The target was a nuclease domain-containing protein from Rhodobacterales, and this was its sequence: MSYYNPHLMTKVVSSHIMKAANGKPCTLRIASFYPGHTCSSDDTTVGCHLSAGGKGTSTKETVLAVSFGCKACHDILDGRDWKRTEYIKEKYPMAFMERVLSSLIETQAMLVDDGLIVVPGAKILRSY
The binder was a nanobody, numbered here sequentially along its chain, and it started out like this: EVQLVESGGGLVQAGGSLRLSCVASGITLSITPMAWYRQPPGNERDWVATIIFDDTHYADSVKGRFTVSRDNAKNTLYLQMNSLEPEDTATYYCWDTFNGIWGQGTLVTVSS

Let me begin with the site. On the target, the patch combined helix residues, chiefly Ser32, Phe33, Tyr87, Lys91, Arg99 and Glu106, with loop residues Arg29, Pro35, Gly36, His37, Thr38 and Tyr92. So it offered greasy and aromatic surface, positive charge, and some small polar groups.

The starting nanobody met it with all three CDRs. In CDR1, Pro33 sat against the target's Phe33. In CDR2, Ile52 touched Phe33 and Tyr92, Phe53 touched Tyr92, and His57 rested on Pro35. Asp55 formed a salt bridge with Lys91 and a hydrogen bond to Tyr92. In CDR3, Trp95 hydrogen-bonded to Ser32, Thr97 lay against Ser32, and Phe98 contacted Glu98 and Arg99 while its backbone hydrogen-bonded to Arg29 and Arg99. Framework Trp47 covered Pro35 and Gly36.

The structures were all modelled, and each effect was worked out by comparing how a prediction model rated the interfaces, not by measurement. Whether any of these designs truly binds is unknown. Each round started from the best design so far, which I'll call the baseline.

Round one was a single CDR2 mutation, aspartate 55 to asparagine. It was expected to hurt, so the baseline stayed put. Asp55 had been paired with the target's Lys91 and hydrogen-bonded to Tyr92. The variant's complex could not be modelled with confidence, so its new contacts can't be read. The likely reason is charge: asparagine is similar in size and still polar, but it cannot form a salt bridge with a lysine.

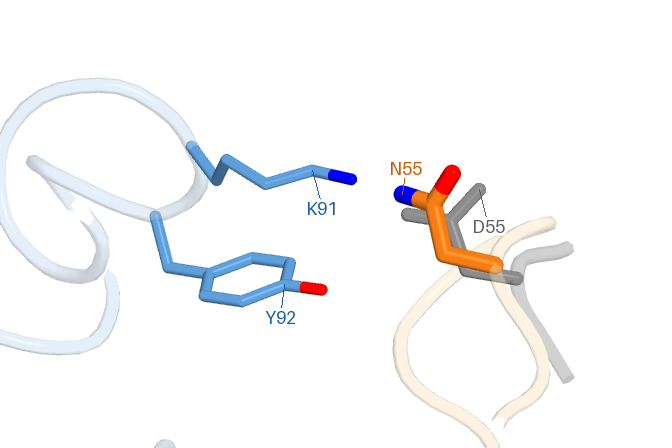
Aspartate 55 to asparagine, with the old side chain in gray, the new one in orange, and target residues Lys91 and Tyr92 in blue. These views use one predicted model apiece and draw its polar contacts as dashes; the text follows the consensus of the predictions, so the two can differ.

Round two paired histidine 57 to isoleucine, in CDR2, with asparagine 99 to glutamate, in CDR3. Together they were computed to be unfavorable, and neither was kept. His57 had been resting on the target's Pro35, while Asn99 made only slight contact with Arg29. No trustworthy pose came back for the pair. Isoleucine gives up histidine's polar, aromatic ring, which may have mattered, but this round can't divide the blame.

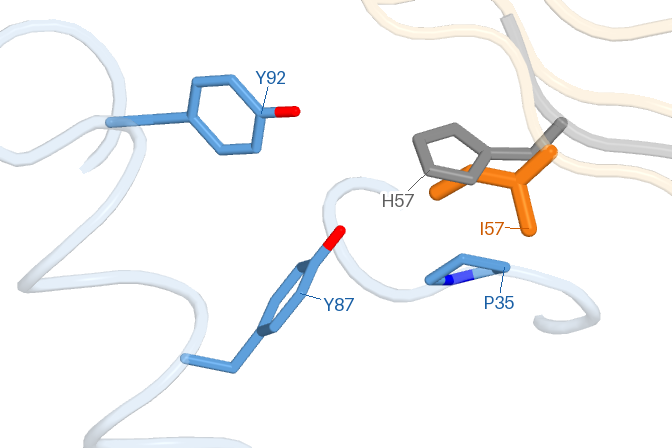
Histidine 57 to isoleucine, shown with target residues Pro35, Tyr87 and Tyr92.

Round three combined proline 33 to tryptophan, in CDR1, with aspartate 55 to leucine. The pair was expected to hurt, and the baseline held. Before the change, Pro33 touched the target's Phe33, and Asp55 held Lys91 and Tyr92. The model did not settle on a reliable arrangement afterward. Leucine has no charge to offer Lys91, and tryptophan is far bulkier than proline; either could have contributed.

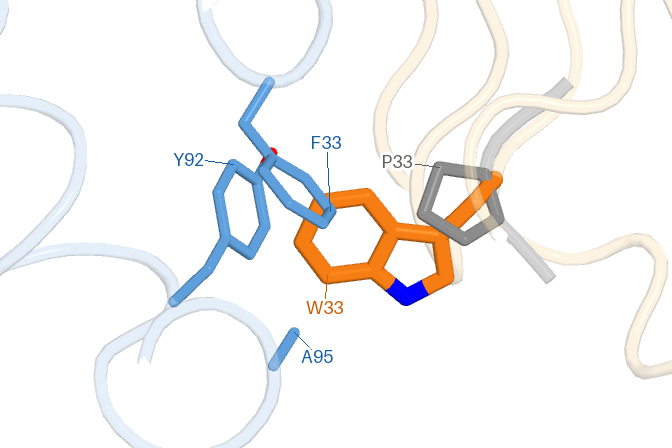
Proline 33 to tryptophan, laid onto the earlier design's pose, with target residues Phe33, Tyr92 and Ala95.

Round four took aspartate 55 to leucine by itself. It too was computed to be unfavorable, and the baseline did not move. So leucine at 55 was enough to do harm without any partner, although the tryptophan's share in the previous round remained unknown. Again the pose was too uncertain to read. The simplest inference is that a greasy side chain can't replace an acid beside the target's Lys91.

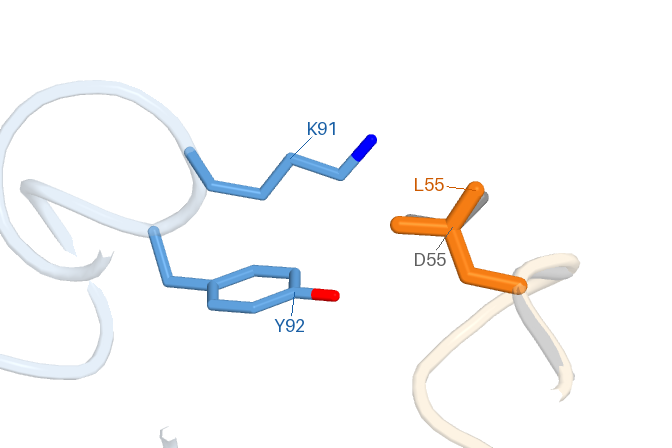
Aspartate 55 to leucine, laid onto the earlier design's pose, with target residues Lys91 and Tyr92.

Round five joined aspartate 55 to glutamate with phenylalanine 98 to leucine, in CDR3. This pair was expected to make next to no difference, and it was not carried forward. Glu55 kept both the salt bridge with Lys91 and the hydrogen bond to Tyr92, as a side chain with the same charge plausibly could. Leu98 kept its backbone hydrogen bond to Arg29 but lost the one to Arg99, along with the ring's contacts on the target's Glu98 and Arg99. Those losses did not show up as a clear penalty for the pair.

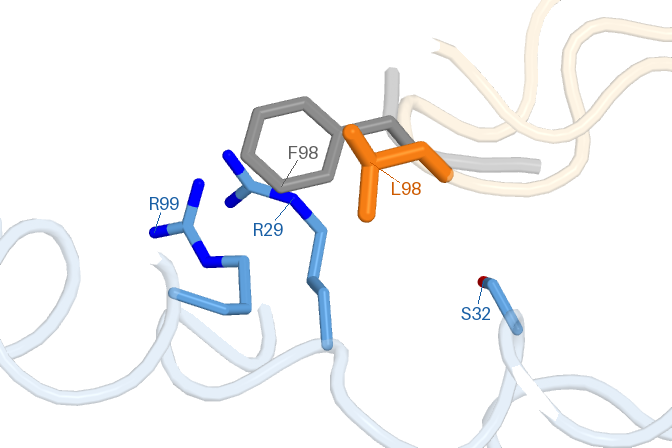
Phenylalanine 98 to leucine, the old binder laid onto the new pose, with target residues Arg29, Ser32 and Arg99.

Round six changed two CDR2 positions, isoleucine 52 to threonine and histidine 57 to tyrosine. The combination was computed to be unfavorable, leaving the baseline as it was. Ile52 had been lying against the target's Phe33 and Tyr92, and His57 against Pro35. The new complex wasn't modelled clearly enough to compare contacts. Threonine is smaller and more polar than isoleucine, a poorer match for two aromatic rings, but the tyrosine may have played a part too.

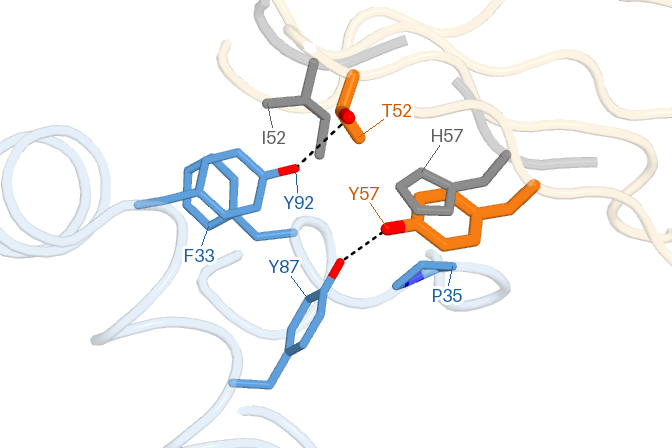
Isoleucine 52 to threonine and histidine 57 to tyrosine, with target residues Phe33, Pro35, Tyr87 and Tyr92.

Round seven put aspartate 55 to asparagine together with threonine 97 to isoleucine, in CDR3. It was expected to hurt, and neither mutation was adopted. Asparagine 55 had already looked harmful alone, and the loss of negative charge near Lys91 may explain this result as well. Thr97 had been touching the target's Ser32, a small polar neighbor. With no dependable pose to examine, the effect of isoleucine there stayed open.

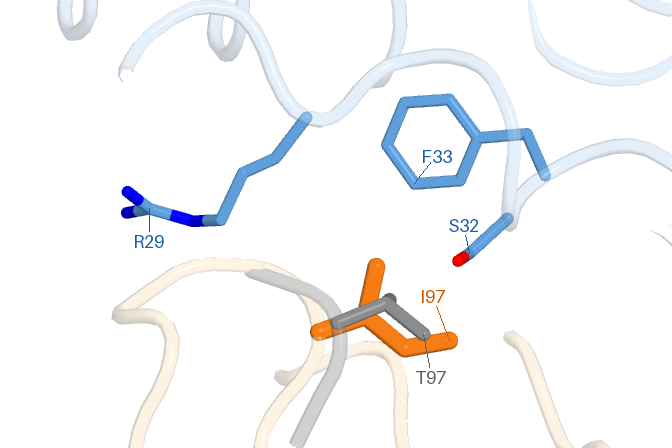
Threonine 97 to isoleucine, with target residues Arg29, Ser32 and Phe33.

Round eight paired aspartate 55 to isoleucine with glycine 100 to threonine, in CDR3. Once more the change was computed to be unfavorable, and the baseline carried on. Gly100 had only grazed the target's Arg29, whereas Asp55 held the salt bridge and the hydrogen bond. The variant's placement was again unclear. Isoleucine removes the charge, which is the likelier cause, though threonine 100 was never judged alone.

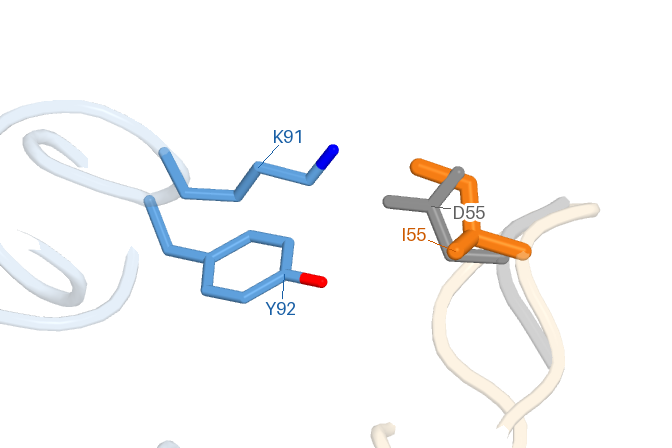
Aspartate 55 to isoleucine, laid onto the earlier design's pose, with target residues Lys91 and Tyr92.

Round nine changed two CDR3 neighbors, threonine 97 to asparagine and phenylalanine 98 to glutamine. The pair was expected to help, and it became the new baseline. Where Thr97 had simply touched Ser32, Asn97 hydrogen-bonded through its side chain to both Ser32 and the backbone of Arg29, and its own backbone also bonded to Arg29. Gln98 gave up the ring's contacts with Glu98 and Arg99, kept its backbone hydrogen bonds to Arg29 and Arg99, and added a hydrogen bond to the target's Ser102. Nearby, Trp95 now lay against Arg29. Polar side chains seem to suit this polar stretch, but the two mutations arrived together, so the credit is shared.

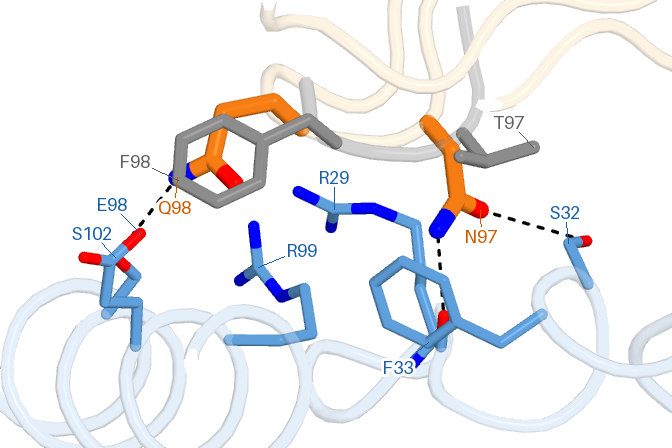
Threonine 97 to asparagine and phenylalanine 98 to glutamine, with target residues Arg29, Ser32, Phe33, Glu98, Arg99 and Ser102.

Round ten, on that new baseline, was aspartate 55 to threonine. It was expected to hurt badly, and it was dropped. Asp55 was still bridging to Lys91 and hydrogen-bonding to Tyr92, and the threonine variant gave no pose worth trusting. Threonine is polar but uncharged and shorter, so the missing charge is again the plainest explanation.

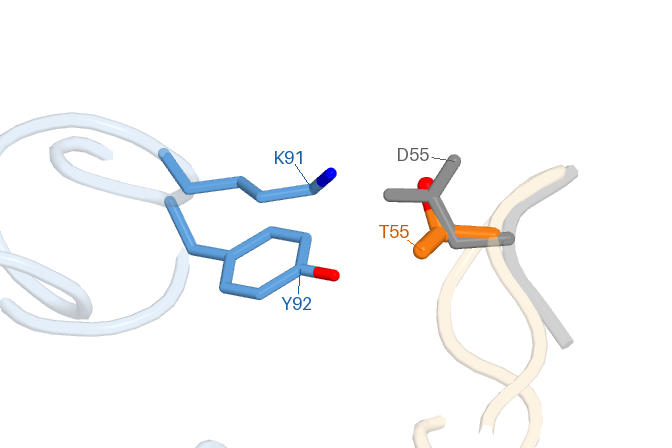
Aspartate 55 to threonine, with target residues Lys91 and Tyr92.

Round eleven was phenylalanine 53 to tyrosine, in CDR2. It was computed to be favorable, and the baseline moved to it. In the round-nine design, Phe53 no longer had a lasting contact with the target. Tyr53 lay against Tyr92 and Ala95, while framework Tyr37 lost its contact with Thr38. The added contact by an aromatic side chain probably outweighed that loss.

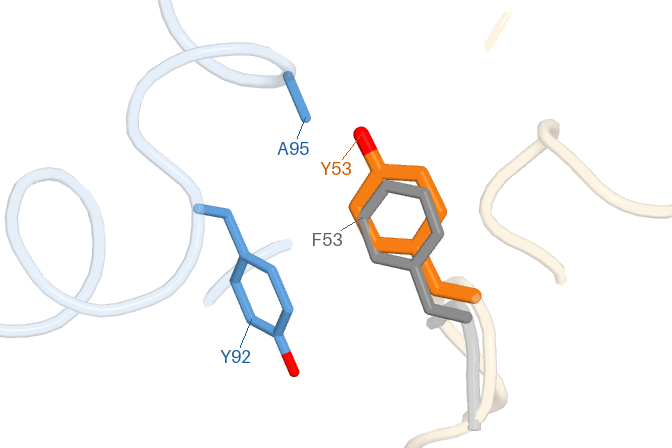
Phenylalanine 53 to tyrosine, with target residues Tyr92 and Ala95.

Round twelve joined tyrosine 53 to leucine with histidine 57 to phenylalanine. Together they were expected to hurt, so Tyr53 and His57 remained. Leu53 made only a marginal contact with the target's Tyr92 and none with Ala95, while Phe57 still rested on Pro35. The weaker contact at 53 may account for the result, but phenylalanine also lacks histidine's polar character, and the round didn't separate the two.

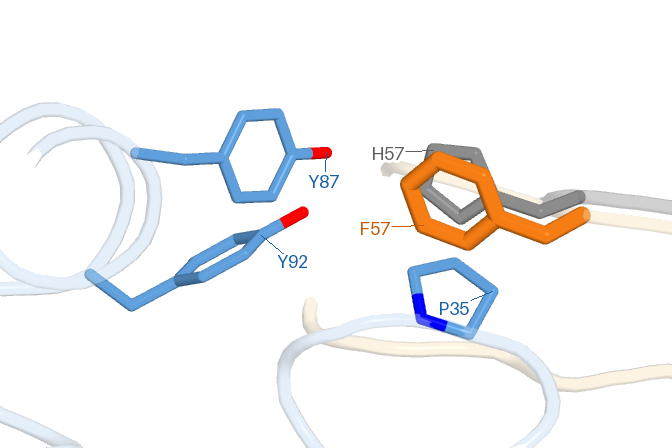
Histidine 57 to phenylalanine, with target residues Pro35, Tyr87 and Tyr92.

Round thirteen combined isoleucine 31 to threonine, in CDR1, with tyrosine 53 to leucine. This pair was computed to be favorable, and both mutations entered the baseline. Leu53 kept contact with Tyr92, though not with Ala95. Residue 31 had no lasting target contact before or after, so the contacts don't explain the gain. What the round did show is that leucine at 53 could sit in an improved design, given the right company.

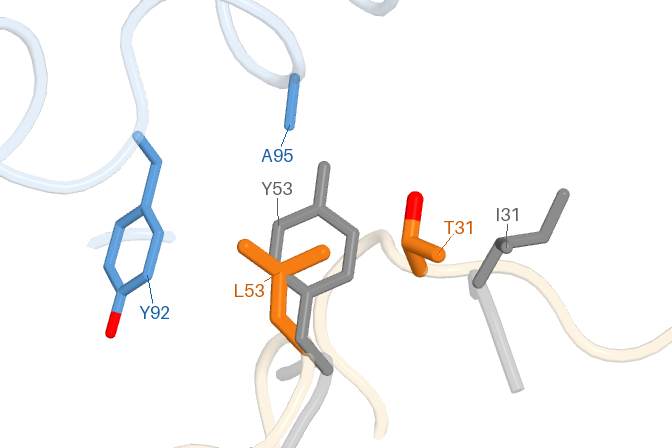
Isoleucine 31 to threonine and tyrosine 53 to leucine, with target residues Tyr92 and Ala95.

Round fourteen paired leucine 53 to phenylalanine with histidine 57 to phenylalanine. It was expected to hurt, and the baseline kept Leu53 and His57. Phe53 still touched Tyr92, and Phe57 still touched Pro35, but the binder's Pro33 lost its contact with Ser32. Swapping histidine for a purely greasy ring may be part of the trouble, since phenylalanine 57 had also been present in round twelve's setback. Both times, though, residue 53 changed too.

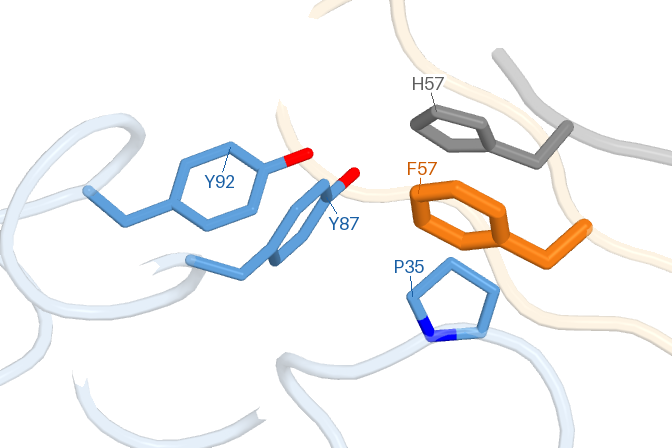
Histidine 57 to phenylalanine, with target residues Pro35, Tyr87 and Tyr92.

Round fifteen was tryptophan 95 to isoleucine, in CDR3. It was computed to be strongly unfavorable, and it went no further. Trp95 had been lying against the target's Arg29; Ile95 had no steady contact at all. Asn97 also lost its side-chain hydrogen bonds to the Arg29 backbone and to Ser32. Isoleucine is smaller and not aromatic, so it probably couldn't fill the tryptophan's place or support its neighbor.

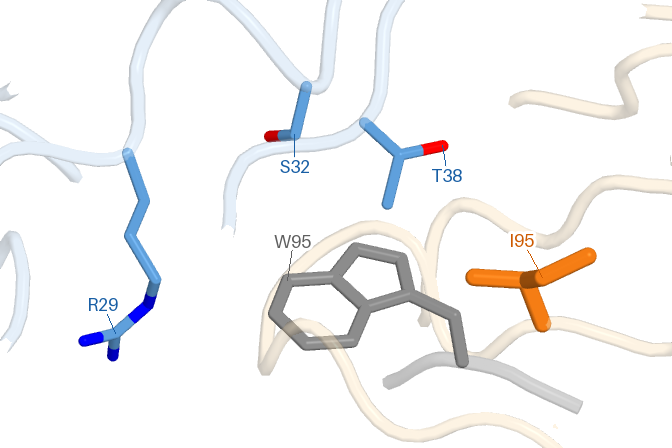
Tryptophan 95 to isoleucine, with target residues Arg29, Ser32 and Thr38.

Round sixteen was proline 33 to valine, in CDR1. It was expected to help, and valine joined the baseline. Val33 touched the same two target residues as Pro33 had, Ser32 and Phe33, and the binder's Ile52 picked up a contact with Pro35. A compact, greasy side chain evidently still fit there, and the extra contact by Ile52 may account for the gain.

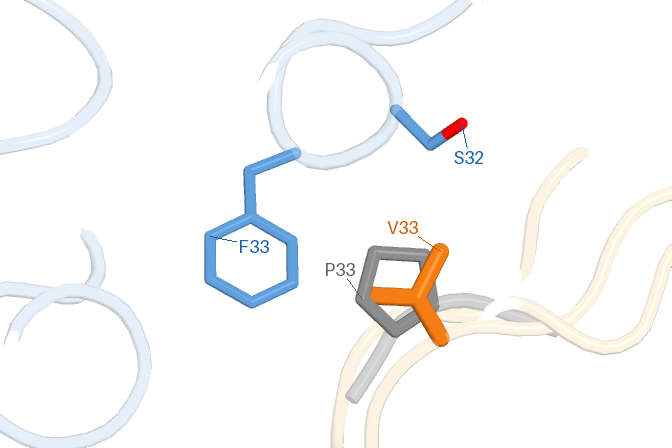
Proline 33 to valine, with target residues Ser32 and Phe33.

Round seventeen was asparagine 99 to aspartate, in CDR3. It was expected to be roughly neutral, so the baseline was unchanged. A negative charge near the target's Arg29 might sound attractive, but Asp99 grazed that arginine just as lightly as Asn99 had, which probably left the charge little to do.

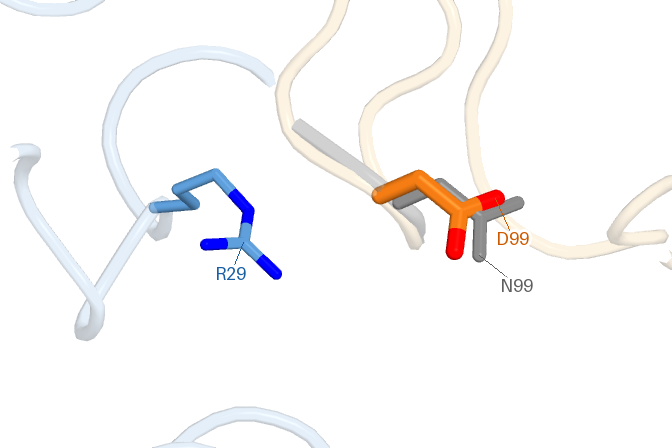
Asparagine 99 to aspartate, with target residue Arg29.

That was the last round, and the best design was the one from round sixteen. It carried threonine 31, valine 33, leucine 53, asparagine 97 and glutamine 98, and was predicted to be far better than the start: EVQLVESGGGLVQAGGSLRLSCVASGITLSTTVMAWYRQPPGNERDWVATIILDDTHYADSVKGRFTVSRDNAKNTLYLQMNSLEPEDTATYYCWDNQNGIWGQGTLVTVSS

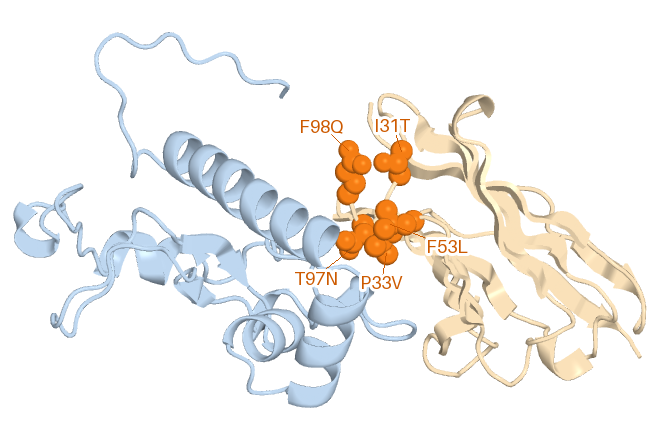
The whole final complex, with the target in pale blue, the binder in pale orange, and the side chains that differ from the start as orange spheres.

So what did this target want from a binder, as far as the predictions go? At 55, they favored an acid. Asparagine, leucine and threonine each looked harmful alone, while glutamate, tested with a second mutation, came out about even. In the final model, Asp55 still hydrogen-bonded to Tyr92, although the salt bridge with Lys91 was no longer among its steady contacts.

At 95, they favored tryptophan, set against Arg29 and hydrogen-bonded to Ser32. At 97 and 98, they favored the polar pair asparagine and glutamine, tested only together. At 33, they favored compact, greasy valine over proline. Greasy Ile52 spanned Phe33, Pro35 and Tyr92, and the one design that replaced it looked worse, though it also altered His57.

Position 53 depended on its company: tyrosine helped, and leucine then did well alongside threonine 31. Histidine was the safer choice at 57, where it touched Pro35 and hydrogen-bonded to Tyr92. Isoleucine, tyrosine and phenylalanine all appeared there in designs that looked worse, but never alone. Above all, the predictions advise against giving up the acid at 55 or the large aromatic at 95.